Designing a small binder for a HotDog ACOT-type protein

The starting design is a 77-residue minibinder that lays its first strand alongside a strand of its target, a HotDog ACOT-type domain-containing protein from a Myxococcales bacterium. The sequence used may be just one domain of that protein. All structures and effects on binding described here come from computer prediction, and none from experiment.

Target sequence: MDDVLKSLLKQGFERCHRHIIMYPDLNAQGRLFGGRLLEWIDIAVAGFVFDRTGTRDIVTVRFGEVIFEAPGEVNDVAEIWCRLMRIGGSSIQVEARVMVDPGADKRRHLICRSDVTFVHIGSDGRSTPWTEKMRQRALEVRS

Starting binder sequence: DDVWVLPQAPDERGNRWQFIVAERDGRVRYSVRNLNSGSQASVDASDPRRAVIEHEGVRFRFRRLSPDEFEVTMTPR

The binder's Val3 and Val5 form backbone hydrogen bonds with the target's Ile87 and Met85, and rest against Leu139 and Leu84, respectively. Binder Asp2 makes a salt bridge with target Arg86, which Trp4 also lies against. In the following loop, Pro7 meets target Arg83, and Gln8 meets target Gln11 and Gly12. Farther along the binder, Arg33 and Leu35 contact target Val141. Every replacement below is made in the binder and judged against the running best, which at first is this starting design.

What does Arg33→Met do in the binder's fourth strand?

Result: The replacement is predicted to be neutral, and the running best stands. Methionine lies against target Val141 just as arginine does. The contact probably depends on the nonpolar stretch that both side chains share, with little role for the charge.

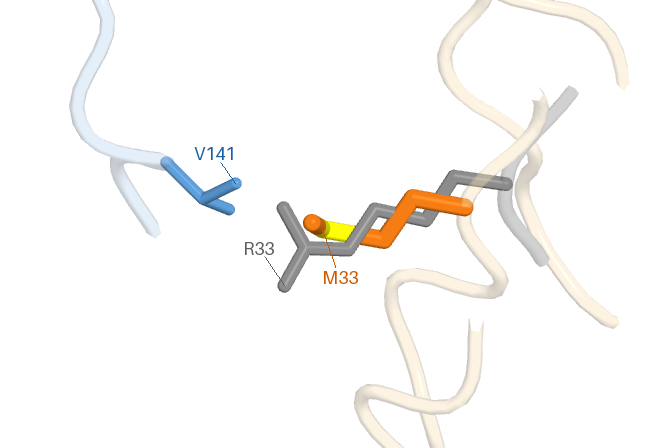
Arg33→Met beside target Val141, with the old side chain in gray, the new one in orange and target residues in blue. These views use one predicted model apiece and draw its polar contacts as dashes; some don't hold up in repeat predictions, and the text doesn't count them.

How does Trp4→Phe fare in the first strand?

Result: This design scores level with the running best and is not kept. Both rings rest against target Arg86. Aromatic faces pair well with arginine, and the smaller ring appears to be enough here.

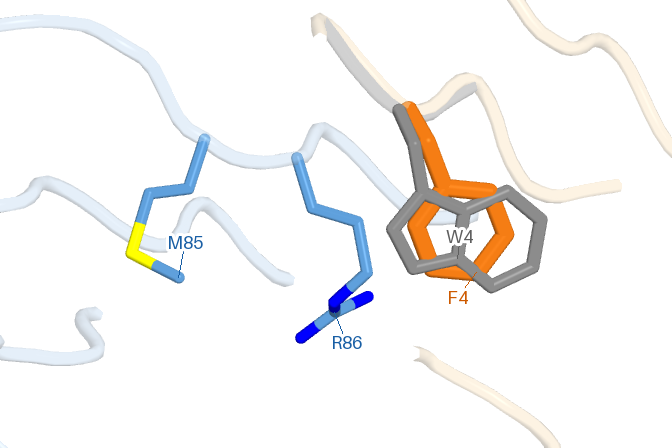
Trp4→Phe with target Met85 and Arg86.

What follows from Asp68→Asn, in a loop late in the binder chain?

Result: The predicted effect is neutral, so Asp68 stays. Neither residue has a lasting contact with the target, which may be why removing the negative charge matters little.

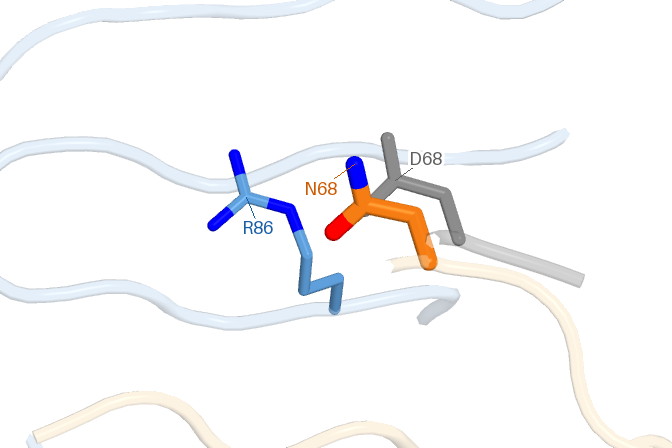
Asp68→Asn, shown with target Arg86.

What happens with Pro7→Lys, in the loop after the first strand?

Result: It is predicted to be strongly deleterious and is dropped. Proline sits against target Arg83, whereas the lysine design cannot be placed reliably on the target. Proline's ring restricts the backbone, so a plausible explanation is that the loop loses a shape it needs.

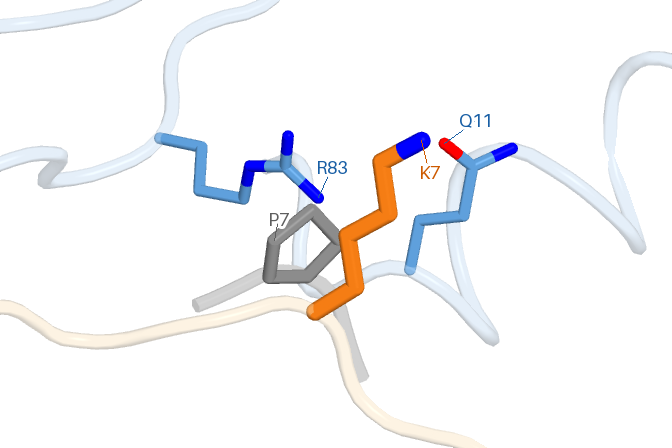
Pro7→Lys with target Gln11 and Arg83.

How does Gln8→Asn, next along that loop, compare?

Result: The design scores above the running best and takes its place. Glutamine leans on target Gln11 and Gly12. Asparagine, one carbon shorter, keeps the Gln11 contact and adds a backbone-to-backbone hydrogen bond with that residue. Binder Val5 also gains a hydrogen bond through its backbone to target Arg83. Since the new bonds involve the binder's main chain, asparagine may work by settling the loop into a better fit.

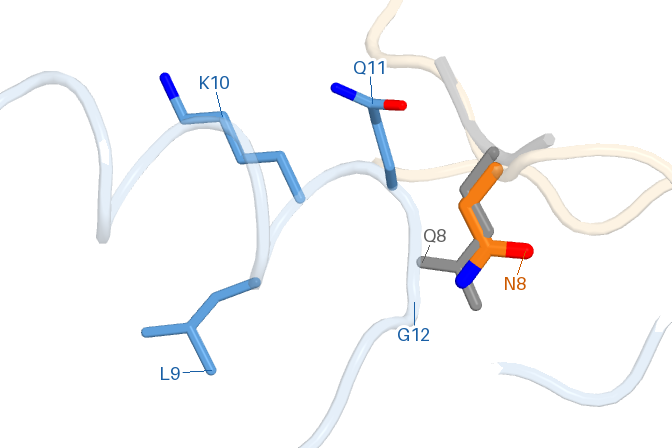
Gln8→Asn with target Leu9, Lys10, Gln11 and Gly12.

What is the effect of Leu6→Tyr, at the start of the same loop?

Result: This design scores far below the running best, and Leu6 is retained. Leucine only grazes target Arg83, yet with tyrosine the placement of the binder becomes uncertain. So light a contact does not explain the loss. Leucine may instead support the binder's own structure.

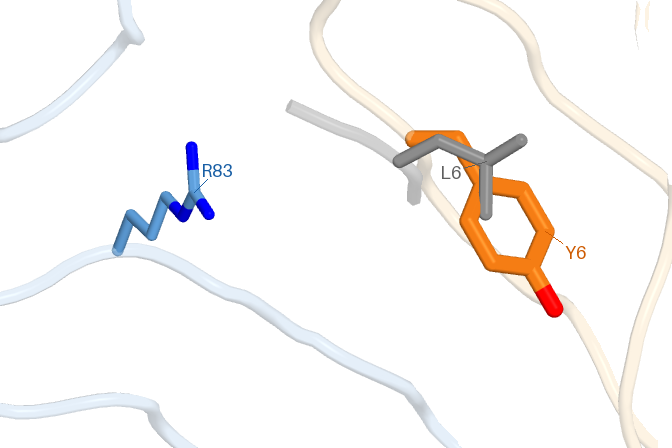
Leu6→Tyr near target Arg83.

How do Val3→Leu in the first strand and Ala9→Tyr in the second fare together?

Result: The pair is predicted to be deleterious and is set aside. Val3 pairs its backbone with target Ile87 and touches Leu139, while Ala9 just brushes target Lys10. With both replaced, no dependable binding arrangement emerges. Leucine favors strands less than valine does, and tyrosine needs much more room than alanine, so either or both could be responsible.

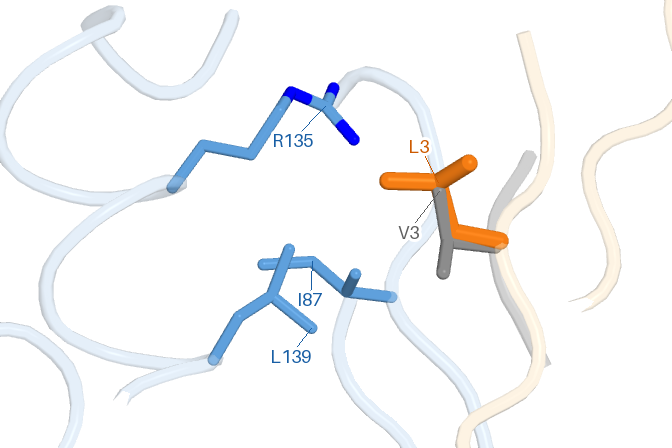
Val3→Leu with target Ile87, Arg135 and Leu139.

What does Asn8→Ala do to the loop?

Result: It scores below the running best, so Asn8 remains. The backbone hydrogen bond to target Gln11 disappears, leaving only faint contact with Lys10 and Gln11. Binder Val5 loses its bond to target Arg83 too. These are the bonds that arrive with asparagine, which suggests that its particular shape and polarity matter, and that being smaller than glutamine is not enough.

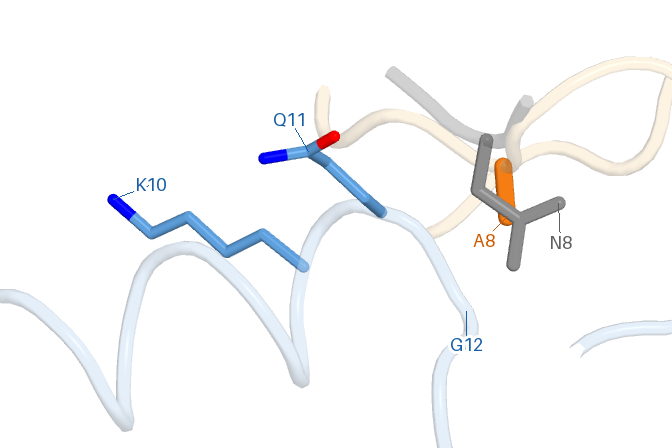
Asn8→Ala with target Lys10, Gln11 and Gly12.

What comes of Gln18→Arg in the third strand?

Result: The replacement is predicted to be strongly beneficial, and this design becomes the running best. Glutamine hardly reaches target Val141. Arginine lies against it and also hydrogen-bonds to the backbone of target Leu139. Its long stem suits a nonpolar neighbor and its tip can donate to a backbone carbonyl, a combination that likely secures this end of the interface.

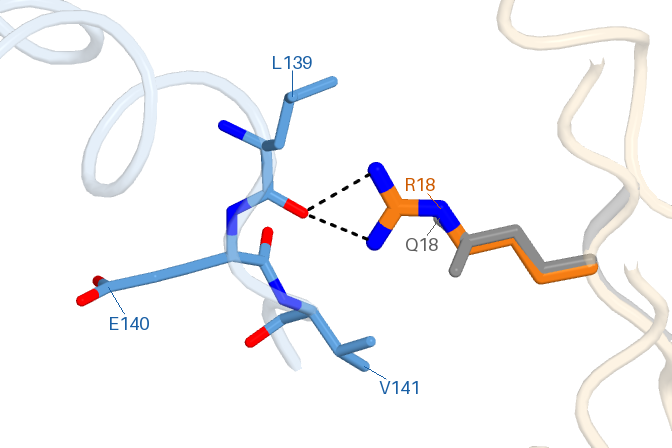
Gln18→Arg with target Leu139, Glu140 and Val141.

How does the loop respond to Pro7→Leu?

Result: The design falls far below the running best and is discarded. In place of proline's contact with target Arg83, there is no trustworthy model of the complex. A nonpolar side chain thus fares as poorly as charged lysine, which points to proline's backbone constraint as the likely requirement.

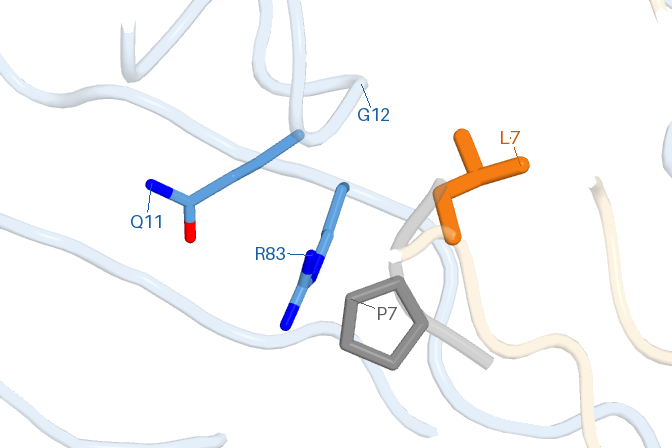
Pro7→Leu with target Gln11, Gly12 and Arg83.

What do Pro10→Glu in the second strand and Ser37→Thr in a loop do together?

Result: They are predicted to be beneficial, and both enter the running best alongside Asn8 and Arg18. Pro10 has no persistent target contact, but glutamate lies against target Lys10 and forms a salt bridge with it. Binder Pro7 also comes to touch target Gln11. Position 37 makes no regular contact before or after. An acid beside a lysine is a reasonable source of the gain, although this design cannot separate the two replacements.

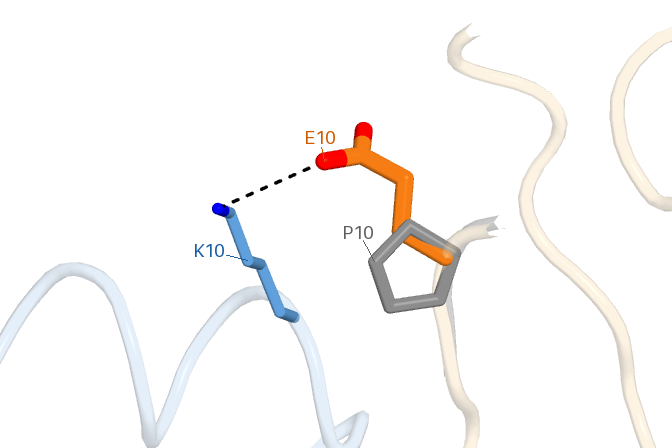
Pro10→Glu beside target Lys10.

What is the outcome of Arg18→Asn?

Result: The design scores below the running best, which keeps Arg18. The hydrogen bond to the backbone of target Leu139 is lost, and contact with Val141 becomes marginal. Asparagine can donate hydrogen bonds, but it is probably too short to do so here.

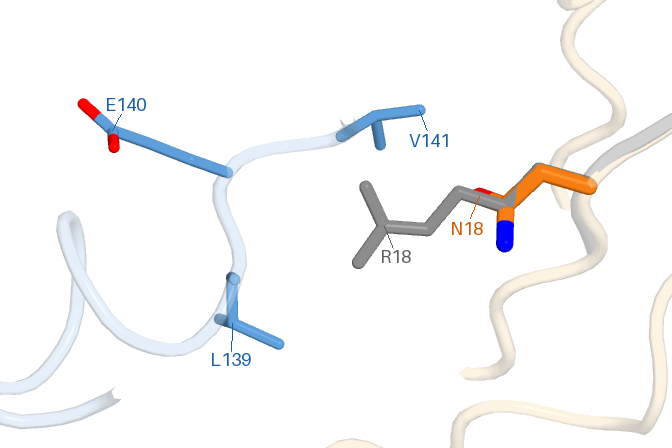
Arg18→Asn with target Leu139, Glu140 and Val141.

How does Asp2→Gln fare at the start of the first strand?

Result: It is predicted to be neutral and is not carried forward. The salt bridge with target Arg86 becomes a hydrogen bond. Meanwhile, binder Asp1 gives up a backbone hydrogen bond it has been making to target Arg135 and pairs with the backbone of Gly89. An uncharged polar partner seems adequate for Arg86, though the neighboring shift may compensate.

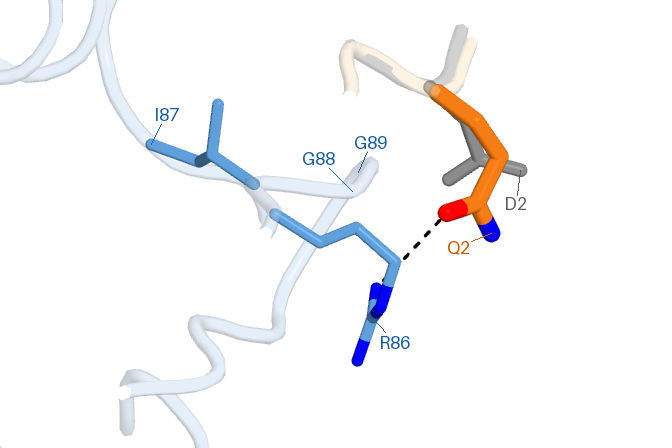
Asp2→Gln with target Arg86, Ile87, Gly88 and Gly89.

What does Val5→Leu do in the paired strand?

Result: The design scores about the same as the running best, so Val5 stays. Leucine preserves the hydrogen bonds to target Arg83 and Met85 and the contact with Leu84, and it also reaches Leu139. The site evidently has room for the larger side chain, but an added contact need not improve predicted binding.

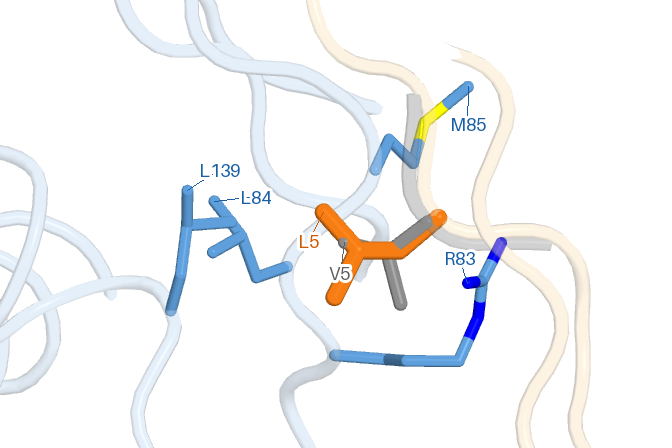
Val5→Leu with target Arg83, Leu84, Met85 and Leu139.

How does Arg18→Leu compare?

Result: This replacement is predicted to be deleterious and is dropped. Leucine's side chain cannot hydrogen-bond to target Leu139, and it only skims Val141 despite being hydrophobic. Taken with glutamine and asparagine, it suggests that the position needs arginine's reach, probably together with its donor tip.

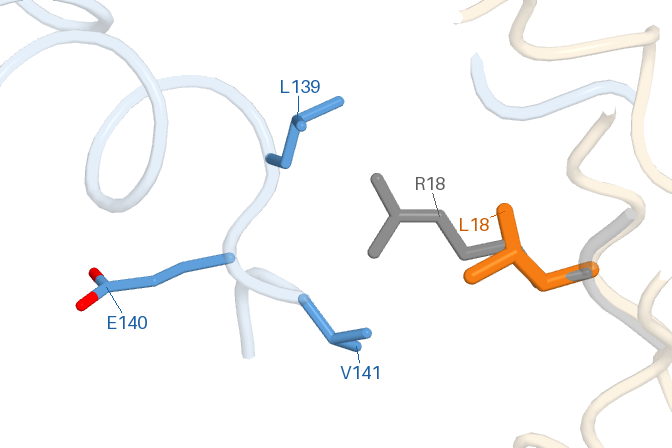
Arg18→Leu with target Leu139, Glu140 and Val141.

What follows from the loop replacements Thr37→Ser and Ser46→Thr?

Result: Together they are predicted to be neutral, and neither is adopted. Neither position engages the target consistently in either form. Restoring Ser37 at no evident cost hints that Glu10 accounts for the earlier gain, but the accompanying change at position 46 leaves some doubt.

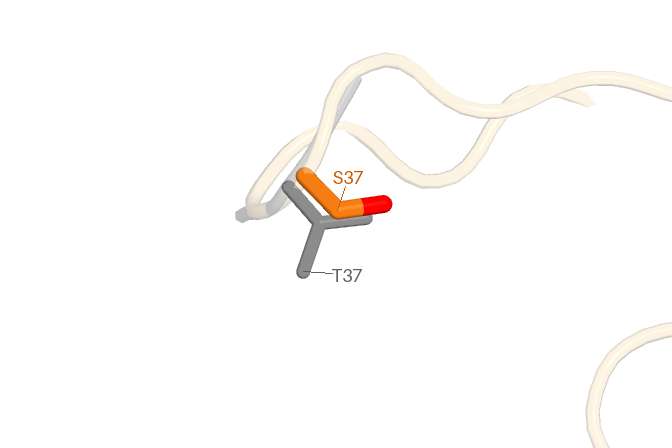
Thr37→Ser, with no target residue close enough to be drawn.

What happens with Glu10→Asp?

Result: The design scores on a par with the running best, and Glu10 is retained. The shorter acid still touches target Lys10 but loses the salt bridge. Binder Asn8 gains a hydrogen bond to the backbone of that lysine, and binder Arg16 comes to rest against it. These contacts may offset the loss, so the salt bridge itself does not appear essential.

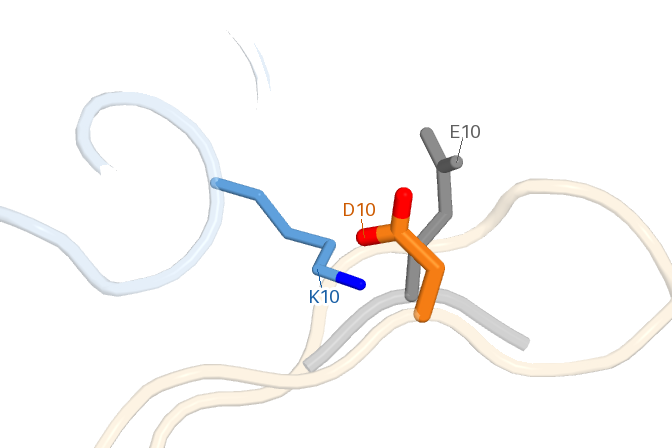
Glu10→Asp beside target Lys10.

What do Asp2→Leu and Pro7→Leu do in combination?

Result: The design scores far below the running best and is not kept. Asp2 supplies the salt bridge to target Arg86, and Pro7 contacts target Gln11 and Arg83. With both replaced, the binder has no well-defined position on the target. Pro7→Leu alone causes a large drop in an earlier design, so it may be enough here, and the effect of Leu2 remains unknown.

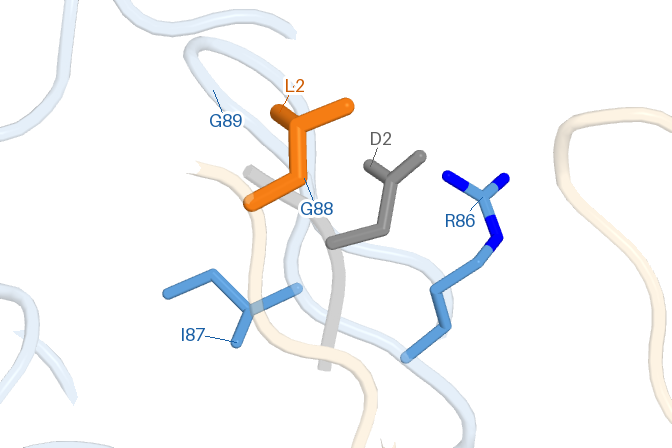
Asp2→Leu with target Arg86, Ile87, Gly88 and Gly89.

How do Leu6→Glu and Leu35→Gln, in separate loops, fare?

Result: The pair is predicted to be strongly deleterious, and both leucines stay. Leu6 lightly touches target Arg83 and Leu35 rests on target Val141, but the altered binder cannot be positioned with any certainty. Making these residues polar could disturb the loop at position 6, weaken the nonpolar contact at position 35, or both. Their shares cannot be separated.

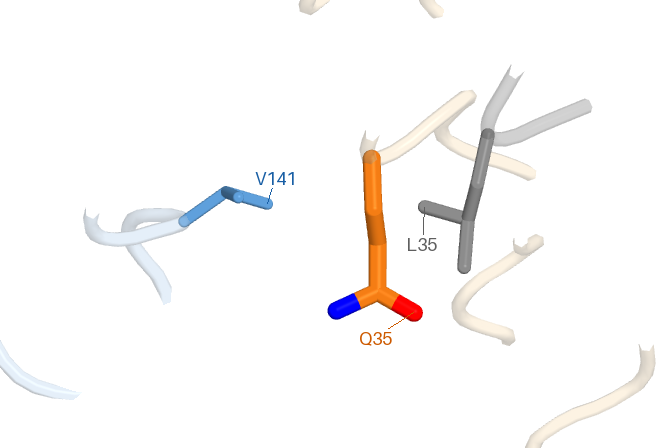
Leu35→Gln beside target Val141.

The best design overall carries Gln8→Asn, Pro10→Glu, Gln18→Arg and Ser37→Thr. It scores far above the starting design, and its interface is predicted with confidence.

Final binder sequence: DDVWVLPNAEDERGNRWRFIVAERDGRVRYSVRNLNTGSQASVDASDPRRAVIEHEGVRFRFRRLSPDEFEVTMTPR

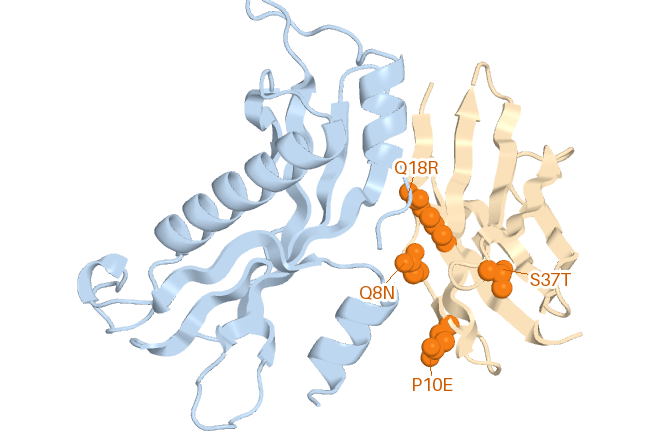
The whole final complex, with the target in pale blue, the binder in pale orange and the side chains that differ from the start as orange spheres.

For this target, the predictions favor a binder strand that pairs with the backbone of Met85 and Ile87. Valine at binder position 3 and valine or leucine at 5 suit the nonpolar surface of target Leu84 and Leu139. Target Arg86 is served by aspartate or glutamine at position 2 and an aromatic ring at 4. The next loop does best with Leu6, Pro7 and Asn8, which lie along target Arg83 and Gln11, followed by an acidic residue at position 10 facing target Lys10. Around target Leu139 and Val141, the predictions favor arginine at binder position 18 for its reach and hydrogen bonding, supported by arginine or methionine at 33 and the existing leucine at 35.

They argue against replacing Pro7, putting tyrosine at position 6, trimming Asn8 to alanine or shortening the side chain at 18. Val3→Leu with Ala9→Tyr, and Leu6→Glu with Leu35→Gln, are also best avoided, though each is known only as a pair. Conservative replacements at positions 37, 46 and 68, which lack stable target contacts, appear to offer little.